User: A loop tryptophan stands out in the site on this bacterial acyl-CoA hydrolase, alongside strands bearing aromatic and charged side chains.

The target sequence: MTEVKGKTANESRVFKTSRVFPTDLNDHNTLFGGKILAEMDMVASISASRHSRKECVTASMDWVDFLHPVRSSDCVSYESFVIWTGRTSMEVFVKVVAEDLISGEKRIAATSFVTFVALSKENNPVPVPRVTCRTASYT

The starting nanobody: DVQLQESGGGLVQAGGSLRLSCAASGSVDDFDVMGWWRQAPGKEREFVARITIGGIIHLADSVKGRFTISIDSAENTLALQMNRLKPEDTAVYYCFAVNSAAYWGQGTQVTVSS

Predicted structure:
């Protein structure tokens, strides 16, 4: 069995900041939840590929919490990184922050945990590196 | 660096209860996620429970109605109250926390006898 070198959460970290585009707004001038979900999946997929250096597929998008609306006056920032791995799978935490560009006020708009599976070129699941975590105690 | 230390594990008969605690060296209120994962012999580590931003609690289906997760800010601890324990709950339980990094405790053994 070949041991795969572990990686830190920071090695998979992705940031994306964008303006809110008119085509992505609902009739109340807030960003469609479906658009937020799509962006969360996209940044999380990059985190998964950075961690594994493989093509990845979304296995599940669990525990999506929409906490505050994103309005047309906001910019929106997504942060993601791998927090846990199984043998071939990765769980990616995503945090979405809305910022009012005039006032500078920020609020957390959404969070999610997205699970990816790393694939070979033949579409078979392949092992991924562990997430290297600091142990909480030394003896 | 953040230090996490679990306590409260042990041997208990099926149907019994245990309370796990996780002491943190940093403030428990500064984490985006705090939670519990477990690993049974020969299995991969699996999610049990977590508290996320805004105090939102997520529970694995296998523990819903039996386990309760909480943060005690005064004691600066994360707790897992485990009731109506089953043999399949036998595992090493790990405290887990996330801010700009991910942290794991060393684990505490929970053994549920039939």
């Amino acid at each position: 069995m070949t041991e795969v070198k572990g990686k830190t959460a920071n090695e998979s970290r992705v940031f994306k900041t964008s303006r809110v585009f008119p085509t992505d707004l609902n009739d109340h001038n807030t960003l469609f939840g479906g658009k937020i979900l799509a962006e969360m999946d996209m940044v999380a997929s990059i985190s998964a590929s950075r961690h594994s250096r493989k093509e990845c597929v979304t296995a599940s998008m669990d525990w999506v919490d929409f906490l505050h609306p994103v309005r047309s006056s906001d910019c929106v920032s997504y942060e993601s990184f791998v927090i846990w791995t199984g043998r071939t799978s990765m769980e990616v935490f995503v945090k979405v922050v809305a910022e009012d560009l005039i006032s500078g006020e920020k609020r957390i708009a959404a969070t999610s945990f997205v699970t990816f599976v790393a694939l070979s070129k033949e579409n078979n699941p392949v092992p991924v590196p562990r997430v290297t975590c600091r142990t909480a105690s030394y003896t | 660096d953040v230090q996490l230390q679990e306590s409260g594990g042990g041997l208990v008969q099926a149907g019994g209860s245990l309370r796990l605690s996780c002491a943190a060296s940093g403030s428990v209120d500064d984490f985006d996620v705090m939670g519990w994962w477990r690993q049974a012999p020969g299995k991969e580590r699996e999610f049990v429970a977590r508290i996320t931003i805004g105090g939102i609690i997520h529970l694995a289906d296998s523990v819903k109605g039996r386990f309760t997760i909480s943060i005690d800010s005064a004691e600066n601890t994360l707790a897992l109250q485990m009731n109506r324990l089953k043999p399949e709950d036998t595992a090493v339980y790990y405290c887990f926390a996330v801010n700009s990094a991910a942290y794991w405790g060393q684990g505490t053994q929970v053994t549920v006898s039939s």

How do they meet?

Reply: All structures and outcomes here are computed, not measured by experiment. Numbering runs sequentially along each chain. The nanobody's CDR1 covers target Phe93, Lys95 and Phe113, while CDR2 reaches target Trp63, Asp65, Leu67 and Glu91. CDR3 and nearby framework meet target Arg13, Phe81, Ile83 and Trp84. Each variant is compared with the parent sequence, meaning the best design so far.

User: Does the binder mutation L59F sacrifice predicted binding strength?

Reply: No, predicted strength is preserved. Leucine and phenylalanine at this CDR2 position both only graze target Trp63, so the ring appears to add little. A tie leaves the parent sequence unchanged.

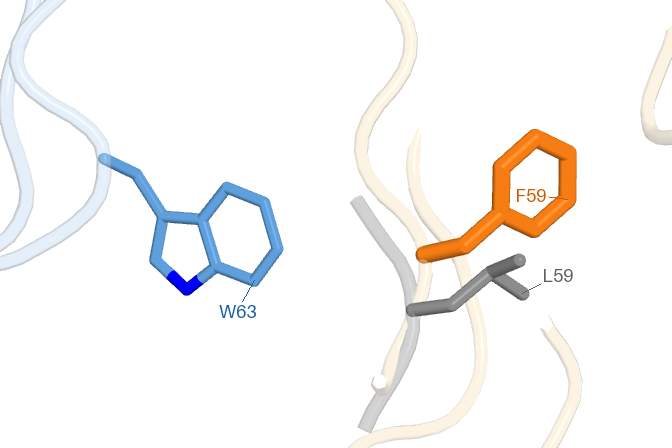
L59F beside target Trp63, with the old side chain gray, the new one orange and target residues blue. Each close-up shows one of several predicted models, with close polar atoms joined by dashes; the description keeps to bonds found in a majority of the models.

User: Does D32G make the binder stick better?

Reply: No, predicted binding is far worse. In CDR1, Asp32 rests against target Phe93 and forms a salt bridge with target Lys95. Glycine has no side chain for either job, and the variant cannot be placed reliably on the target.

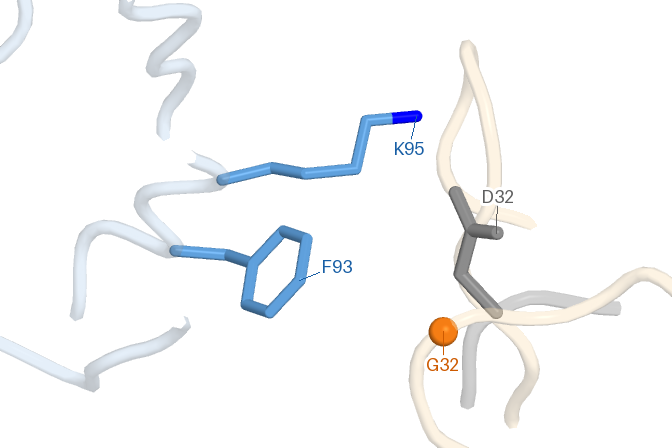
D32G with target Phe93 and Lys95.

User: Should A102K be considered a downgrade?

Reply: Yes, a predicted downgrade. Ala102 in CDR3 brushes target Ile83 and Arg134. Lysine gains hydrogen bonds to their backbones and lies against target Trp84 and Cys133. However, the binder shifts: its Arg45 and Phe96 lose their packing, and its Asp32 approaches the like-charged target Glu79. Accommodating the long side chain probably costs more than it returns.

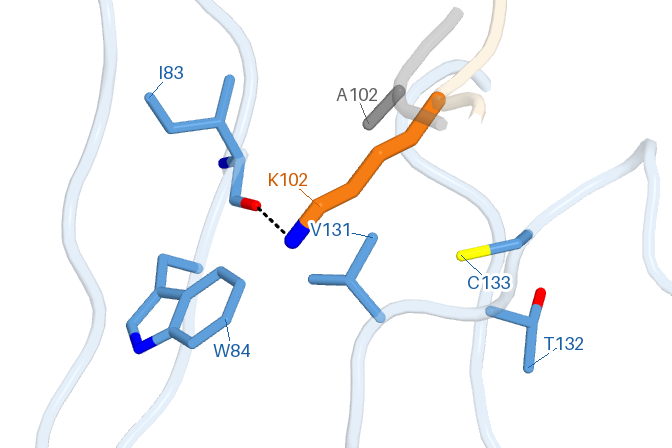
A102K with target Ile83, Trp84 and Cys133.

User: Does the L59Y variant bind less well than the parent sequence?

Reply: No, it is expected to bind just as well. Tyrosine, like leucine, only skims target Trp63, and its hydroxyl finds no target partner.

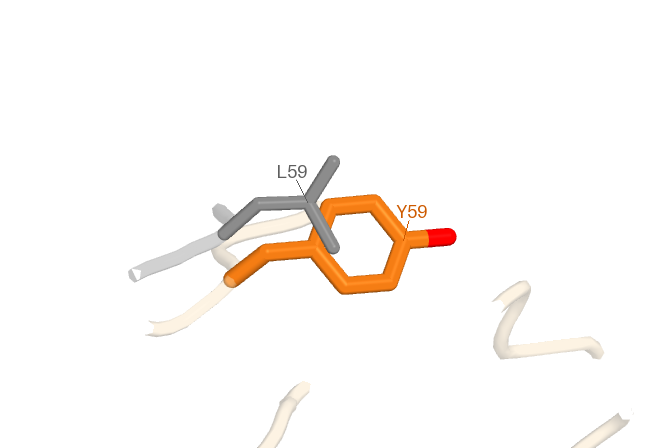
L59Y, with no target residue near enough to draw.

User: Is it true that I53L with S100Y would leave binding unaffected?

Reply: Yes, modelled binding is essentially unaffected. In CDR2, Leu53 keeps isoleucine's contacts with target Lys95 and Ile108 but trades target Leu67 for Thr111. In CDR3, Tyr100 retains serine's hydrogen bond to target Arg13, which uses the binder's backbone.

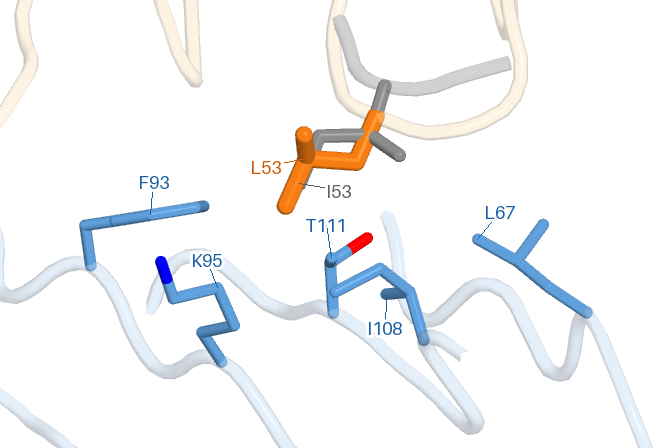
I53L with target Leu67, Lys95, Ile108 and Thr111.

User: Classify binding after I56R as increased, decreased or unchanged.

Reply: Unchanged, by prediction. Ile56 in CDR2 lies against target Asp65 and Leu67. Arginine keeps both contacts and adds a salt bridge to that aspartate, a gain perhaps offset by the cost of stripping water from the charges.

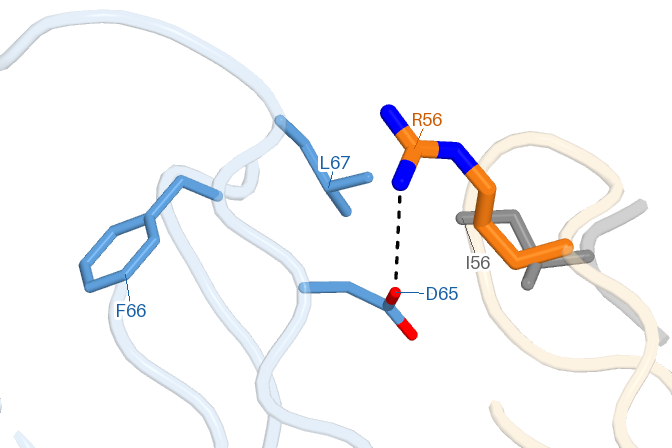
I56R with target Asp65 and Leu67.

User: Does I53V sacrifice binding strength?

Reply: No, computed strength is preserved. The smaller valine still reaches target Leu67 and Ile108, exchanging Lys95 for Thr111. This patch seems to accept several aliphatic shapes.

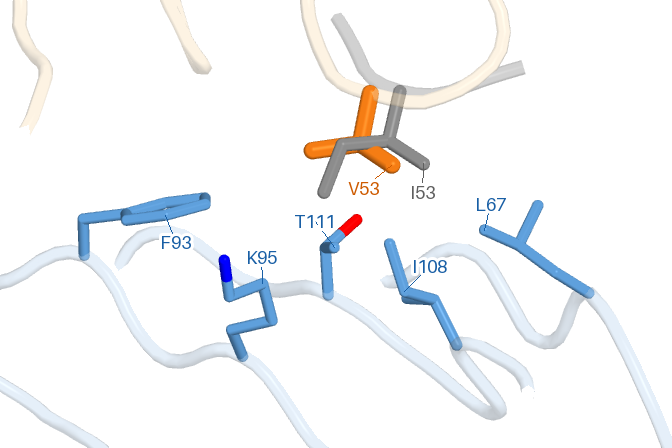
I53V with target Leu67, Lys95, Ile108 and Thr111.

User: Does I53F improve the binder's grip?

Reply: No, it makes predicted binding worse. Phenylalanine keeps target Leu67 and Ile108 but loses Lys95, without the Thr111 contact that valine gains. A rigid ring may fit here less well than a branched chain.

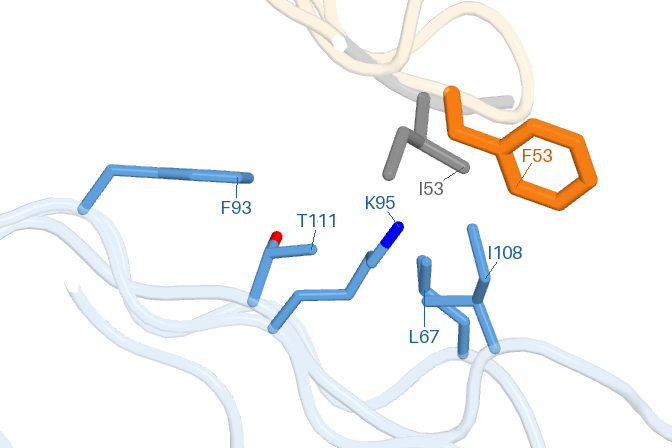
I53F with target Leu67, Lys95 and Ile108.

User: Is L59I with N99P a downgrade?

Reply: No, it is predicted to be a lateral move. Binder position 59 still grazes target Trp63. Asn99 in CDR3 has only a glancing contact with target Phe81, and proline makes no consistent contact, so there seems little to lose.

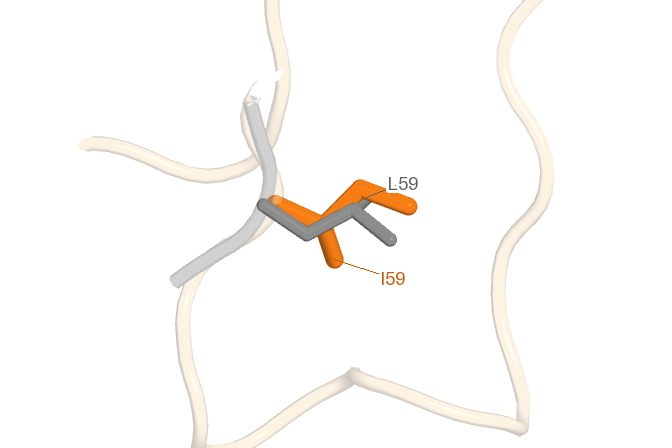
L59I, with no target residue close enough to show.

User: Does the I56T variant bind less well?

Reply: No, just as well in the predictions. Threonine gives up isoleucine's contact with target Leu67 but stays against target Asp65 and hydrogen bonds to it, apparently an even exchange.

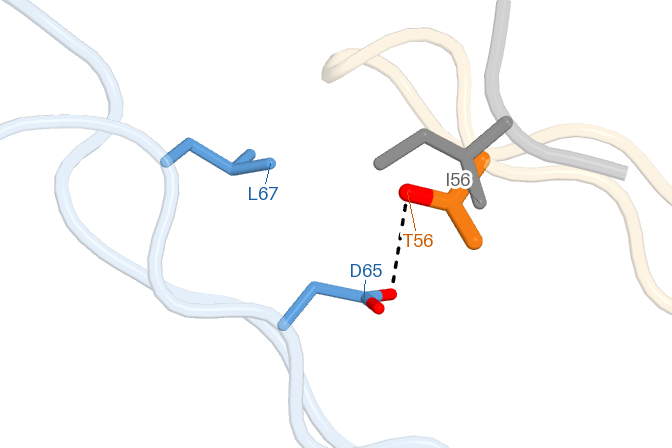
I56T with target Asp65 and Leu67.

User: Would S100Q leave binding unaffected?

Reply: No, predicted binding rises, and S100Q joins the parent sequence. Glutamine makes the same backbone hydrogen bond to target Arg13 as serine, while binder Gln3 and Tyr103 lose contact with target Ala136 and Arg134. These contacts do not explain the gain.

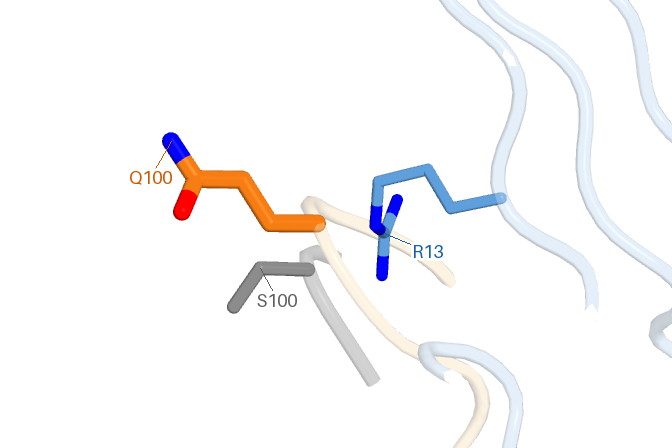
S100Q with target Arg13.

User: Is binding increased, decreased or unchanged by V33I?

Reply: Decreased, as modelled. Val33 in CDR1 sits against target Phe93 and Phe113. Isoleucine touches both too, but binder His58 loses its contact with Phe113. The extra carbon may crowd an already snug spot.

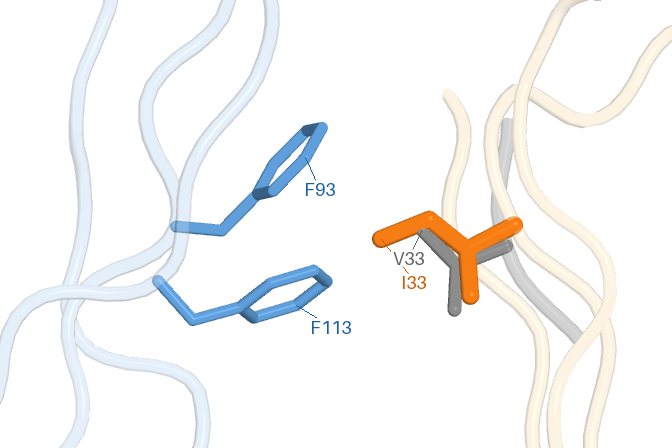
V33I with target Phe93 and Phe113.

User: Does R50Y with L59P sacrifice binding strength?

Reply: Yes, predicted strength falls. Arg50 in CDR2 lies against target Trp63 and Phe113 and forms a salt bridge with target Glu91. Tyrosine keeps only the aromatic contacts, while Pro59 remains at the fringe of target Trp63. Binder Ile53 and Phe96 also lose packing contacts. This variant cannot separate the two mutations' effects.

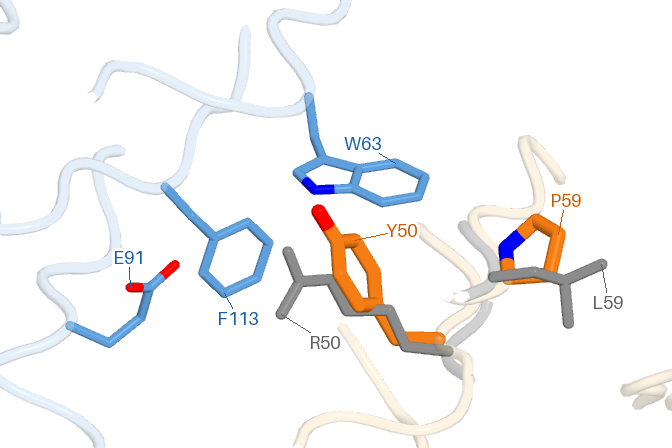
R50Y and L59P with target Trp63, Glu91 and Phe113.

User: Does N99A make the binder stick better?

Reply: Yes, it improves predicted binding, and the parent sequence now carries N99A with S100Q. Alanine, like asparagine, only brushes target Phe81, and no new contact accounts for the improvement.

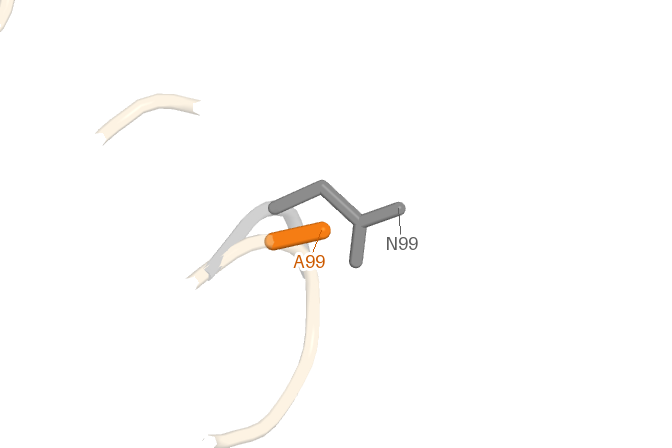
N99A, with no target residue within drawing range.

User: Is L59I alone a downgrade from this parent sequence?

Reply: No, the prediction is a lateral move. Isoleucine stays as marginal to target Trp63 as leucine, which suggests this position contributes little directly.

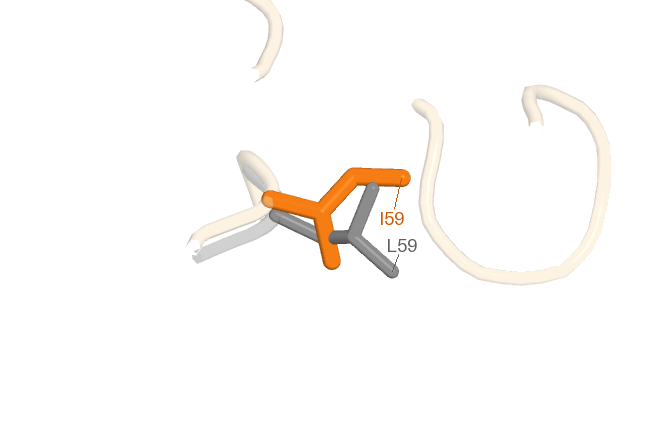
L59I, with no target residue near enough to draw.

User: Does the D32V variant bind less well?

Reply: Yes, it is predicted to bind far less well. Valine touches target Ile108 instead of Phe93 and Lys95, and the salt bridge disappears. The binder shifts, also separating its Arg50 from target Glu91. Together with D32G, this suggests that the position needs a charge to match target Lys95, for which hydrophobic bulk is no substitute.

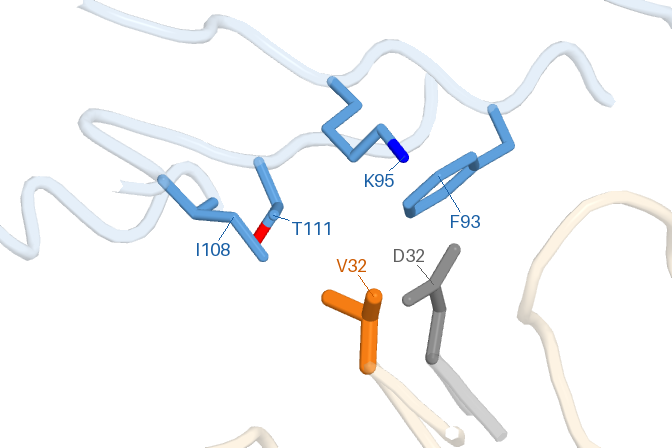
D32V with target Phe93, Lys95 and Ile108.

User: Is it true that R50Y alone would leave binding unaffected?

Reply: No, predicted binding drops sharply. Tyrosine loses the bridge to target Glu91, lies against target Trp63 and Phe113, and hydrogen bonds to target Asp65 and the Trp63 backbone. Meanwhile the binder moves, its Thr52 leaving target Phe113 and its Ile53 leaving target Leu67 and Lys95. The bulky ring probably makes its contacts at its neighbours' expense.

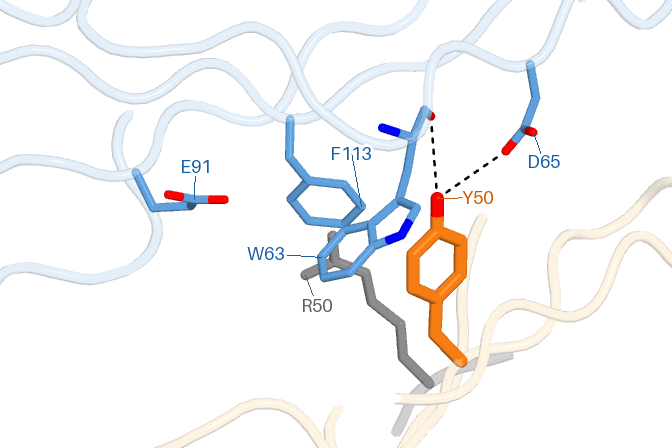
R50Y with target Trp63, Asp65, Glu91 and Phe113.

User: How would you classify binding after R50L with T52N?

Reply: Increased, by prediction, and both mutations are kept. Leu50 gives up the bridge to target Glu91 and settles against target Trp63 and Phe113. Also in CDR2, Asn52 replaces threonine's contact with target Phe113 with a hydrogen bond to target Asp65. Binder His58 gains packing against that aspartate, though binder Ile53 loses several contacts. Leucine plausibly suits the aromatic surface and asparagine its acidic edge, but neither can be credited alone.

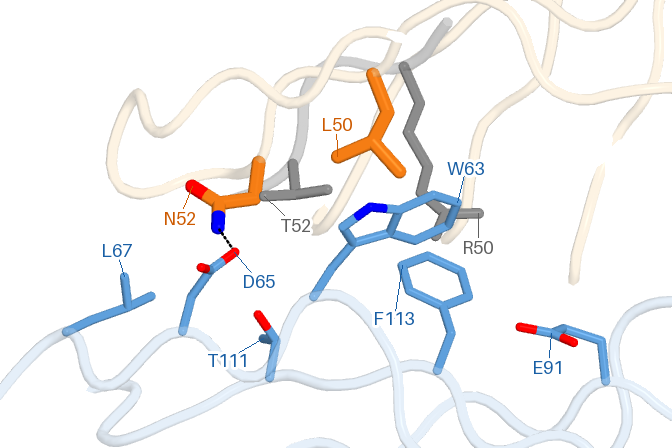
R50L and T52N with target Trp63, Asp65, Glu91 and Phe113.

User: Which design is best overall?

Reply: The one carrying R50L, T52N, N99A and S100Q, which has a confidently modelled interface and is predicted to bind far better than the starting nanobody.

Its sequence: DVQLQESGGGLVQAGGSLRLSCAASGSVDDFDVMGWWRQAPGKEREFVALINIGGIIHLADSVKGRFTISIDSAENTLALQMNRLKPEDTAVYYCFAVAQAAYWGQGTQVTVSS

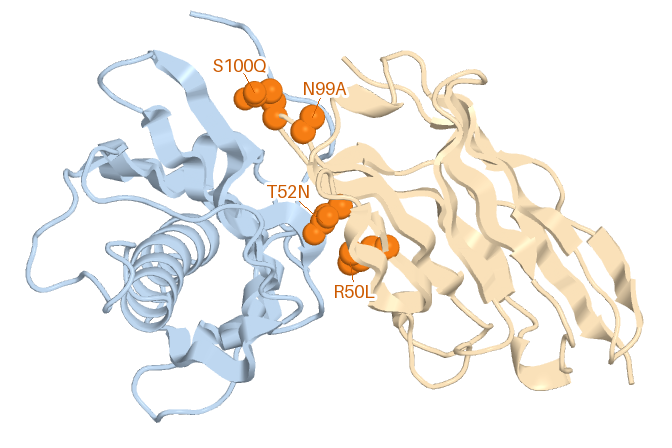
The final complex, with the target pale blue, the binder pale orange and side chains that differ from the start as orange spheres.

User: What does this target want from a binder?

Reply: The predictions favor compact hydrophobic side chains on the target's aromatic surface, with polar partners for the charges beside it. Binder Asp32 pairing with target Lys95 is the clearest preference, and binder Val33 suits target Phe93 and Phe113 better than isoleucine. Binder Leu50 and Asn52 are favored as a pair facing target Trp63, Phe113 and Asp65, where they make the salt bridge to target Glu91 dispensable. Binder Phe47, His58, Val98 and Trp104 also cover target aromatics, though no variant tests them.

In the binder, position 53 accepts isoleucine, valine or, alongside S100Y, leucine, while positions 56 and 59 tolerate several changes without gain. Ala99 and Gln100 are favored for reasons the contacts leave open.

The predictions argue against removing the binder's charge at 32, or introducing isoleucine at 33, tyrosine at 50, phenylalanine at 53 or lysine at 102. A larger side chain can add contacts of its own and still lower predicted binding when the surrounding fit is disturbed.